Shaping a nanobody to a beta-hydroxyacyl-ACP dehydratase

This site on the Companilactobacillus beta-hydroxyacyl-ACP dehydratase mixes oily side chains with charged and polar ones across helices, strands and loops. A binder must cover the greasy surface without stranding polar groups away from water. All structures and binding outcomes here are computed; none is measured.

Target: MTTKPENLIPQRYPFEFIDKFVRVEAGVEASAIKLISINEWFFSQDNPNNLIVPRPFVIEMMAQTGVGAILSLHEGENLNVFFGGIRNAMFFKDIVPGDVLNITVKMKKIKGKVGLGSGIVLRNEVVICKADLIFIIEG

Starting nanobody: QVQLQESGGGLVQAGGSLRLSCKASGIKFMLTSYTWYRQAPGKERELVALILFTGIVETVDSVKGRFTISRDNVQNTVYLEMNNLKPEDTAVYYCNALVYFKGKQYWGQGTQVTVSS

Co-folded model of the target and the binder:
């Protein structure tokens, strides 16, 4: 199933970090695309000498993608999901304007209150970032 | 039925401080971006500060260093700490919550902040 972010996020800027959901399998996996524009607002926050996507925003992109998998499982429920943190984050390459990111989060485990996701970011089939994501699920 | 209730506004002298609160009910305080907006009489509503799902915060330049946004997941509340207030900060302040996957925004009814010299 392919879902565009504007159908999921009614206010696009500055909140939108996902351009398009490519695939959402409820409770299992979500994939999304993000195009990195030179005009992204988070570039103006960084050193103006360096147009590299700050690592925390890459984590935000993965976290938003993983949310798609979790909330799609519980559509219509009053579900409470918090970000619990990251583990084993690896950033292999810098992300710059002009990049097209393919973001996938696979849910490894959803037991009780805890969702564990494995996130990967690709550029042209090359892994540029990996992280384990922790979600706290109540409700 | 999601509801956002702002509080903490009032009249304060220039240089003073206020803390605004936005309490969420009908949806547990979770998986949303929260944004504070303000609207002065005769002007358009403008963004003031935001806090993202992973905890990233941002404030607009005009209030940078003076205003701080935060969230308390236990109390389901988002705060705006406002320091060194100026008359140009006078406005109705609104809380907005965005639920990413659901694509829905929720607005509070606003709280008045008046800064006198």
């Amino acid at each position: 199933m392919t879902t565009k972010p504007e159908n999921l996020i009614p206010q696009r800027y500055p909140f939108e970090f996902i351009d398009k959901f490519v695939r959402v399998e409820a409770g299992v996996e979500a994939s999304a695309i993000k195009l990195i524009s030179i005009n992204e607002w988070f570039f103006s926050q960084d050193n103006p000498n360096n147009l590299i996507v700050p690592r925390p925003f890459v984590i935000e992109m993965m976290a938003q993608t993983g949310v798609g998998a979790i909330l799609s499982l519980h559509e219509g429920e009053n579900l409470n999901v918090f970000f619990g943190g990251i583990r084993n984050a690896m950033f292999f390459k810098d992300i710059v304007p002009g990049d097209v990111l393919n973001i996938t989060v696979k849910m490894k485990k959803i037991k009780g209150k805890v969702g564990l996701g494995s996130g990967i970011v690709l550029r042209n089939e090359v892994v540029i970032c990996k992280a384990d994501l922790i979600f706290i699920i109540e409700g | 039925q999601v509801q956002l209730q702002e509080s903490g506004g009032g009249l304060v002298q220039a240089g003073g401080s206020l803390r605004l609160s936005c309490k969420a009910s009908g949806i547990k305080f979770m998986l949303t971006s929260y944004t504070w907006y303000r609207q002065a009489p005769g002007k358009e509503r403008e963004l003031v500060a935001l806090i993202l799902f992973t905890g990233i915060v941002e404030t607009v330049d005009s209030v940078k260093g003076r205003f701080t946004i935060s969230r308390d997941n236990v109390q389901n509340t988002v705060y705006l700490e406002m320091n060194n207030l100026k008359p140009e900060d006078t406005a109705v302040y609104y809380c907005n919550a965005l639920v990413y996957f659901k694509g829905k925004q929720y607005w509070g009814q606003g709280t008045q902040v008046t800064v006198s010299s």

Numbering is sequential along each chain, not by an antibody scheme. Each step changes the parent, the best design so far.

1. Q: Does F53E, in CDR2, undermine what the parent does well? A: Yes, predicted binding falls sharply, and no reliable pose emerges. Binder Phe53 lies among target Ala63, Val67, Val81, Phe82, Phe83 and Phe135, and its backbone hydrogen-bonds to target Glu60. A carboxylate probably suits neither the oily pocket nor the neighbouring acid.

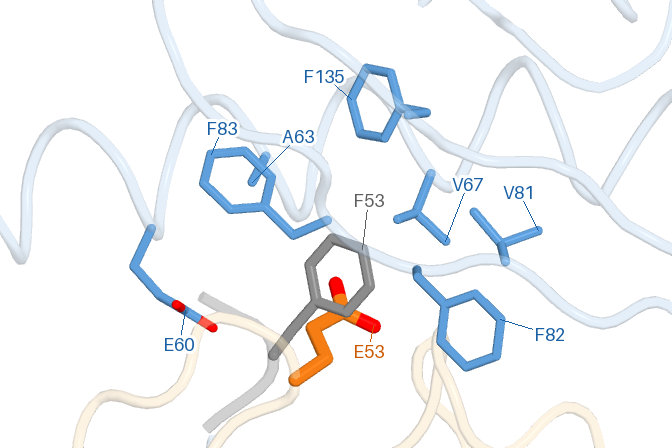
F53E laid onto the parent's pose near target Glu60, Val67 and Phe83, with the old side chain gray, the new one orange and target residues blue. Each close-up shows one of several predicted models, with close polar atoms joined by dashes; the text counts only contacts that most of the models share.

2. Q: A colleague thinks L31R, Y100F and F101I together weaken binding. Do they? A: No, predicted binding is comparable, and the parent stays. In a shifted pose, binder Arg31 trades target Val81 for Val67. Binder Phe100 loses the hydrogen bond to target Gln64, while Ile101 gains a backbone bond to target Glu16. Gains and losses may cancel.

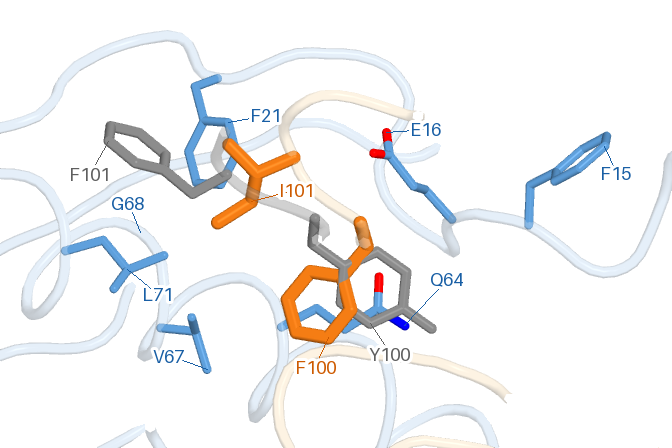
F101I and Y100F with target Glu16, Phe21, Gln64 and Val67.

3. Q: I can only afford improvements. Does the CDR3 set F101V, K104E and Q105N qualify? A: No, modelled binding drops steeply, with no dependable pose. Binder Phe101 rests against target Gly68, Leu71 and Ser72, whereas Lys104 and Gln105 hardly engage. Lost ring surface or the charge reversal could be responsible.

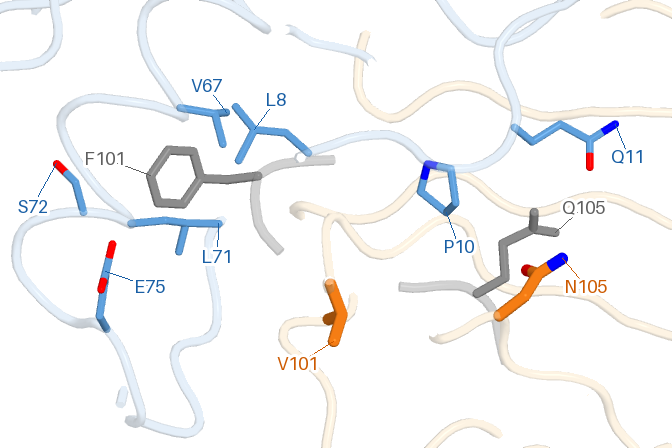
F101V and Q105N laid onto the parent's pose near target Pro10, Gln11, Leu71 and Ser72.

4. Q: Would dropping I56F mean missing a better binder? A: Yes, it is predicted to bind better and becomes the parent. This CDR2 position still meets target Pro56 and Phe57, but a flat ring plausibly covers those rings more fully. The pose shifts, bringing binder Leu52 against target Phe57 too.

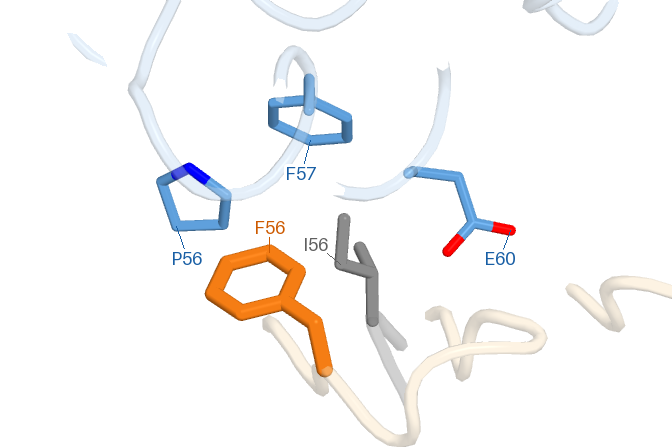
I56F with target Pro56, Phe57 and Glu60.

5. Q: Is the F101Y variant going to bind worse? A: Yes, the prediction is worse. In this parent, binder Phe101 touches target Phe21; tyrosine only grazes target Leu71. Neighbouring Tyr100 also loses its hydrogen bond to the backbone of target Gly68. The added hydroxyl seems poorly accommodated in this particular loop arrangement.

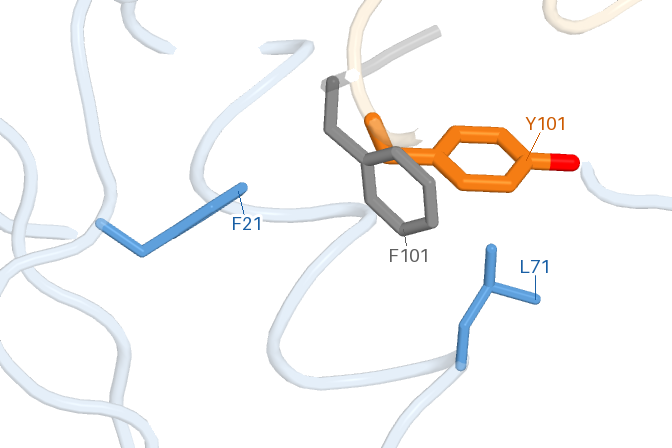
F101Y with target Phe21 and Leu71.

6. Q: Does Y100D undermine the parent's hold? A: Yes, predicted binding declines greatly, and the pose becomes uncertain. Binder Tyr100 lies along target Gln64, Val67 and Leu71, hydrogen-bonding to the backbones of Gln64 and Gly68. Since phenylalanine is tolerated in step 2, charge against this helix may matter more than the lost hydroxyl.

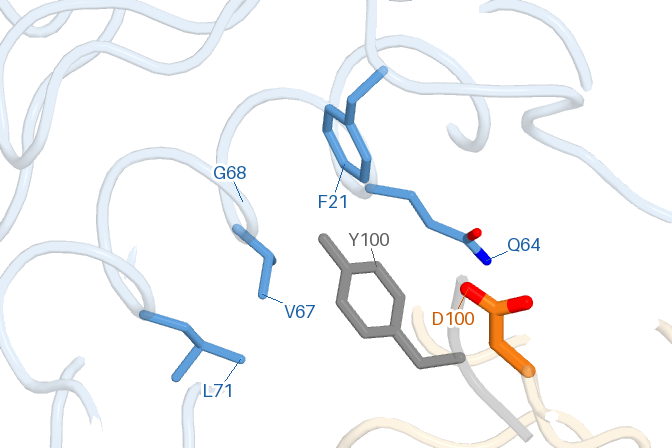
Y100D laid onto the parent's pose near target Gln64, Val67, Gly68 and Leu71.

7. Q: Is my colleague's suspicion that S33Q, F101Y and Q105N together bind more poorly borne out? A: Yes, predicted binding is far poorer, without a settled pose. In the parent, binder Ser33 in CDR1 brushes target Glu60 and Gln64, and Gln105 touches target Pro14. F101Y alone hurts this parent, but the other changes' shares cannot be separated.

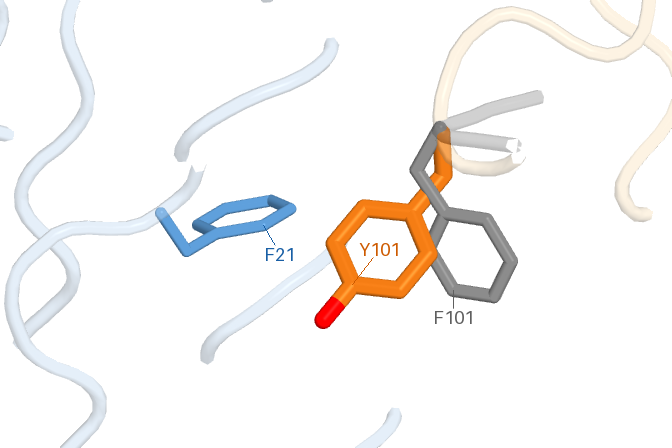
F101Y laid onto the parent's pose beside target Phe21.

8. Q: Does the set Y34T, Y100S and F101Y earn a place in a budget for improvements? A: It does; predicted binding rises, and all three carry forward. The pose shifts. Binder Ser100 keeps only target Gln64, while Tyr101 reaches target Phe21, Val67 and Leu71. Position 34 makes no lasting contact either way. A small, neutral residue at 100 may make room for Tyr101, though no change is isolated here.

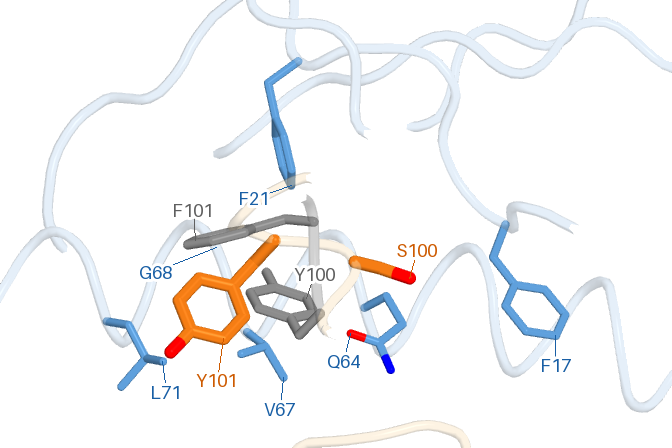
Y100S and F101Y with target Phe21, Gln64, Val67 and Leu71.

9. Q: If I drop G103K, do I miss a better binder? A: No, computed binding is far weaker. Binder Gly103 in CDR3 has no stable contact. Lysine forms a salt bridge with target Glu16 and touches Trp41, but in a different pose. An attractive ion pair apparently need not compensate for rearranging an interface.

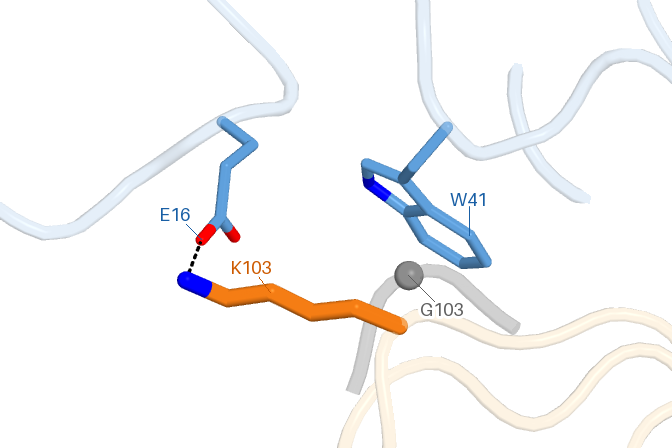
G103K with target Glu16 and Trp41, the parent laid onto the new pose.

10. Q: Will L50M bind worse? A: No, about equally in the prediction, so the parent stays. This CDR2 residue keeps target Trp41 and Phe57 and exchanges Phe15 for Phe17. Similarly sized oily chains seem interchangeable against these rings.

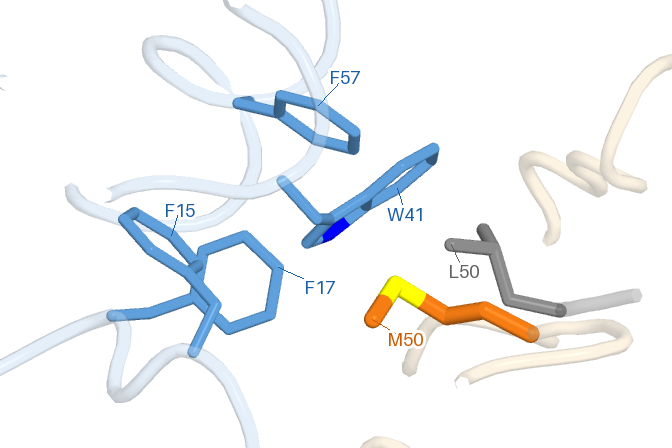
L50M with target Phe15, Phe17, Trp41 and Phe57.

11. Q: Does L31A, in CDR1, undermine the parent's fit? A: No, predicted binding improves greatly, making this the parent. Binder Leu31 touches target Val81; alanine meets Phe82 instead. As the pose shifts, binder Tyr37 hydrogen-bonds to the backbone of target Phe15, and the backbone of binder Ser100 bonds to target Gln64. Trimming the side chain may let the whole binder seat better, despite lost contacts with target Asn80.

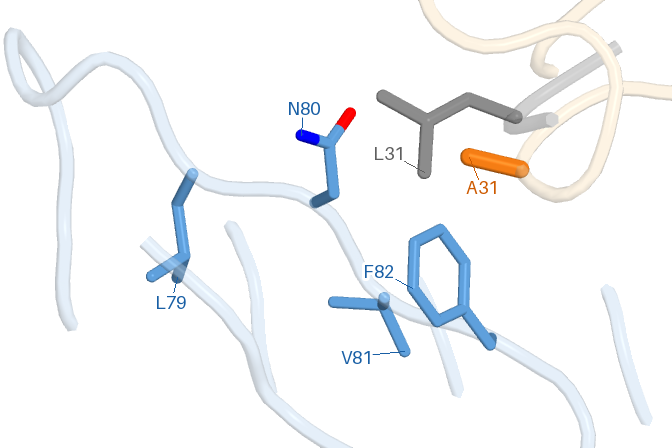
L31A with target Leu79, Asn80, Val81 and Phe82.

12. Q: My colleague expects F53I to bind more poorly. Do you agree? A: Yes, far more poorly by prediction. Binder Ile53 keeps the backbone bond to target Glu60 and contact with Ala63, but loses Val67, Val81, Phe82, Phe83 and Phe135. Greasiness alone seems insufficient; this pocket probably needs the ring's reach.

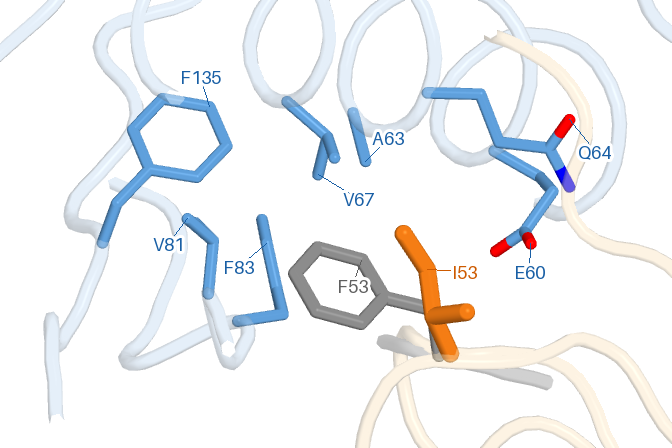
F53I with target Glu60, Ala63, Val67, Phe83 and Phe135.

13. Q: Does the CDR2 set L50Y, L52Y and F56R qualify as an improvement? A: No, predicted binding falls a long way. Both binder tyrosines pick up target Pro14, but Tyr50 and Arg56 both lose target Phe57. Thinner coverage of that ring is a plausible cause, though crowding could contribute.

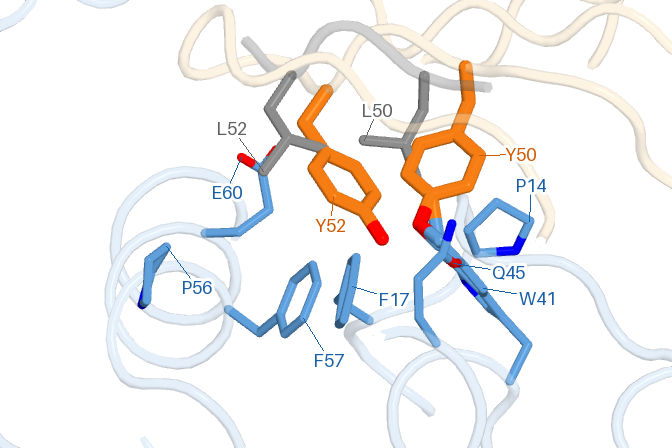
L52Y and L50Y with target Pro14, Phe17, Trp41 and Phe57.

14. Q: Would discarding the set L52G, F53I and Y101V cost me a better binder? A: No, modelled binding declines. Binder Gly52 scarcely reaches target Phe17 and Glu60, Ile53 misses much of the pocket, and Val101 loses target Val24, Ser72 and the hydrogen bond to Glu75. The pose shifts, but the contacts do not explain why this costs less than F53I alone.

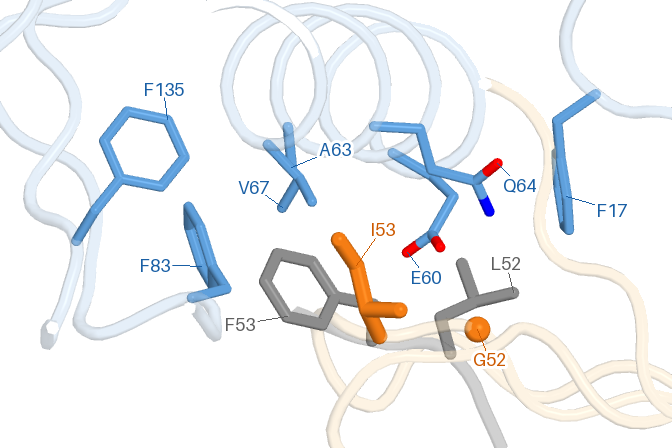
F53I and L52G with target Phe17, Glu60, Ala63 and Phe83.

15. Q: Will M30I, S33K and L98Y together bind worse? A: Yes, much worse in the model. In CDR1, binder Ile30 keeps target Phe82 and Lys33 keeps target Phe17. In CDR3, Tyr98 gives up leucine's contacts with target Glu16 and Phe17. That loss, or a poorly paired charge at 33, may be responsible.

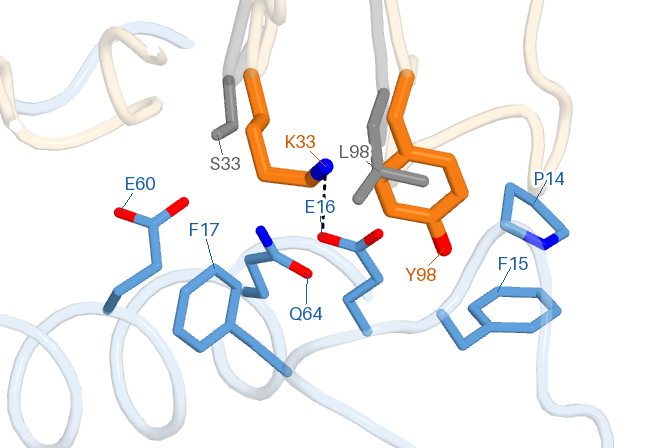
L98Y and S33K with target Phe15, Glu16, Phe17 and Gln64.

16. Q: Do S33Q, G103K and Q105N together undermine the parent? A: No, predicted binding improves, and all three are kept. Binder Gln33 retains target Phe17 and adds hydrogen bonds to target Gln64 and the Phe15 backbone. Lys103 has no lasting contact, and Asn105 keeps target Pro14 but loses a hydrogen bond to Glu16. The Gln33 amide is a plausible contributor, though not isolated. All three changes appear in earlier losing variants, so context evidently matters.

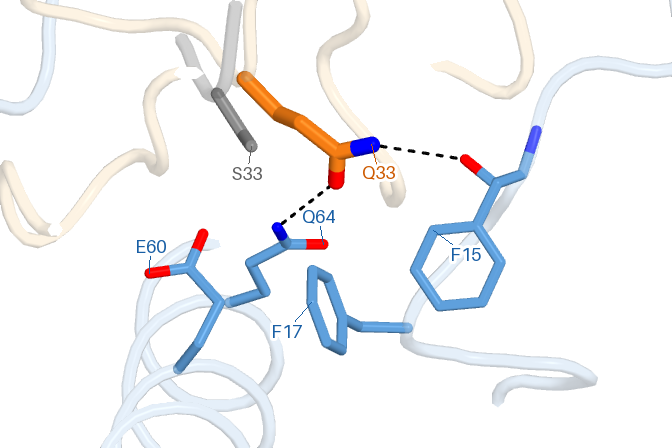
S33Q with target Phe15, Phe17, Glu60 and Gln64.

The best design overall comes from step 16 and carries L31A, S33Q, Y34T, I56F, Y100S, F101Y, G103K and Q105N. It is predicted to bind far better than the start, with a confidently modelled interface.

Final nanobody: QVQLQESGGGLVQAGGSLRLSCKASGIKFMATQTTWYRQAPGKERELVALILFTGFVETVDSVKGRFTISRDNVQNTVYLEMNNLKPEDTAVYYCNALVSYKKKNYWGQGTQVTVSS

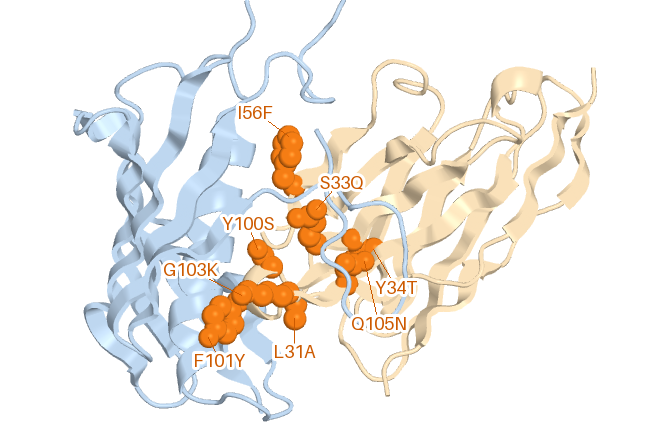
The final complex, target pale blue and binder pale orange, with side chains that differ from the start as orange spheres.

The predictions favor an interface centred on CDR2: binder Phe53 in the pocket around target Val67, Phe83 and Phe135, Phe53 and Thr54 hydrogen-bonding to target Glu60, and an aromatic ring at 56 against target Pro56 and Phe57. Medium-sized oily chains suit binder positions 50 and 52, and alanine suits 31. Less certainly, the predictions favor a neutral amide at 33, and tyrosine at 101 when paired with serine at 100, where it reaches target Phe21, Leu71 and Glu75. They disfavor acids at binder 53 and 100, an aliphatic substitute for Phe53, and assuming that a change behaves alike in every parent.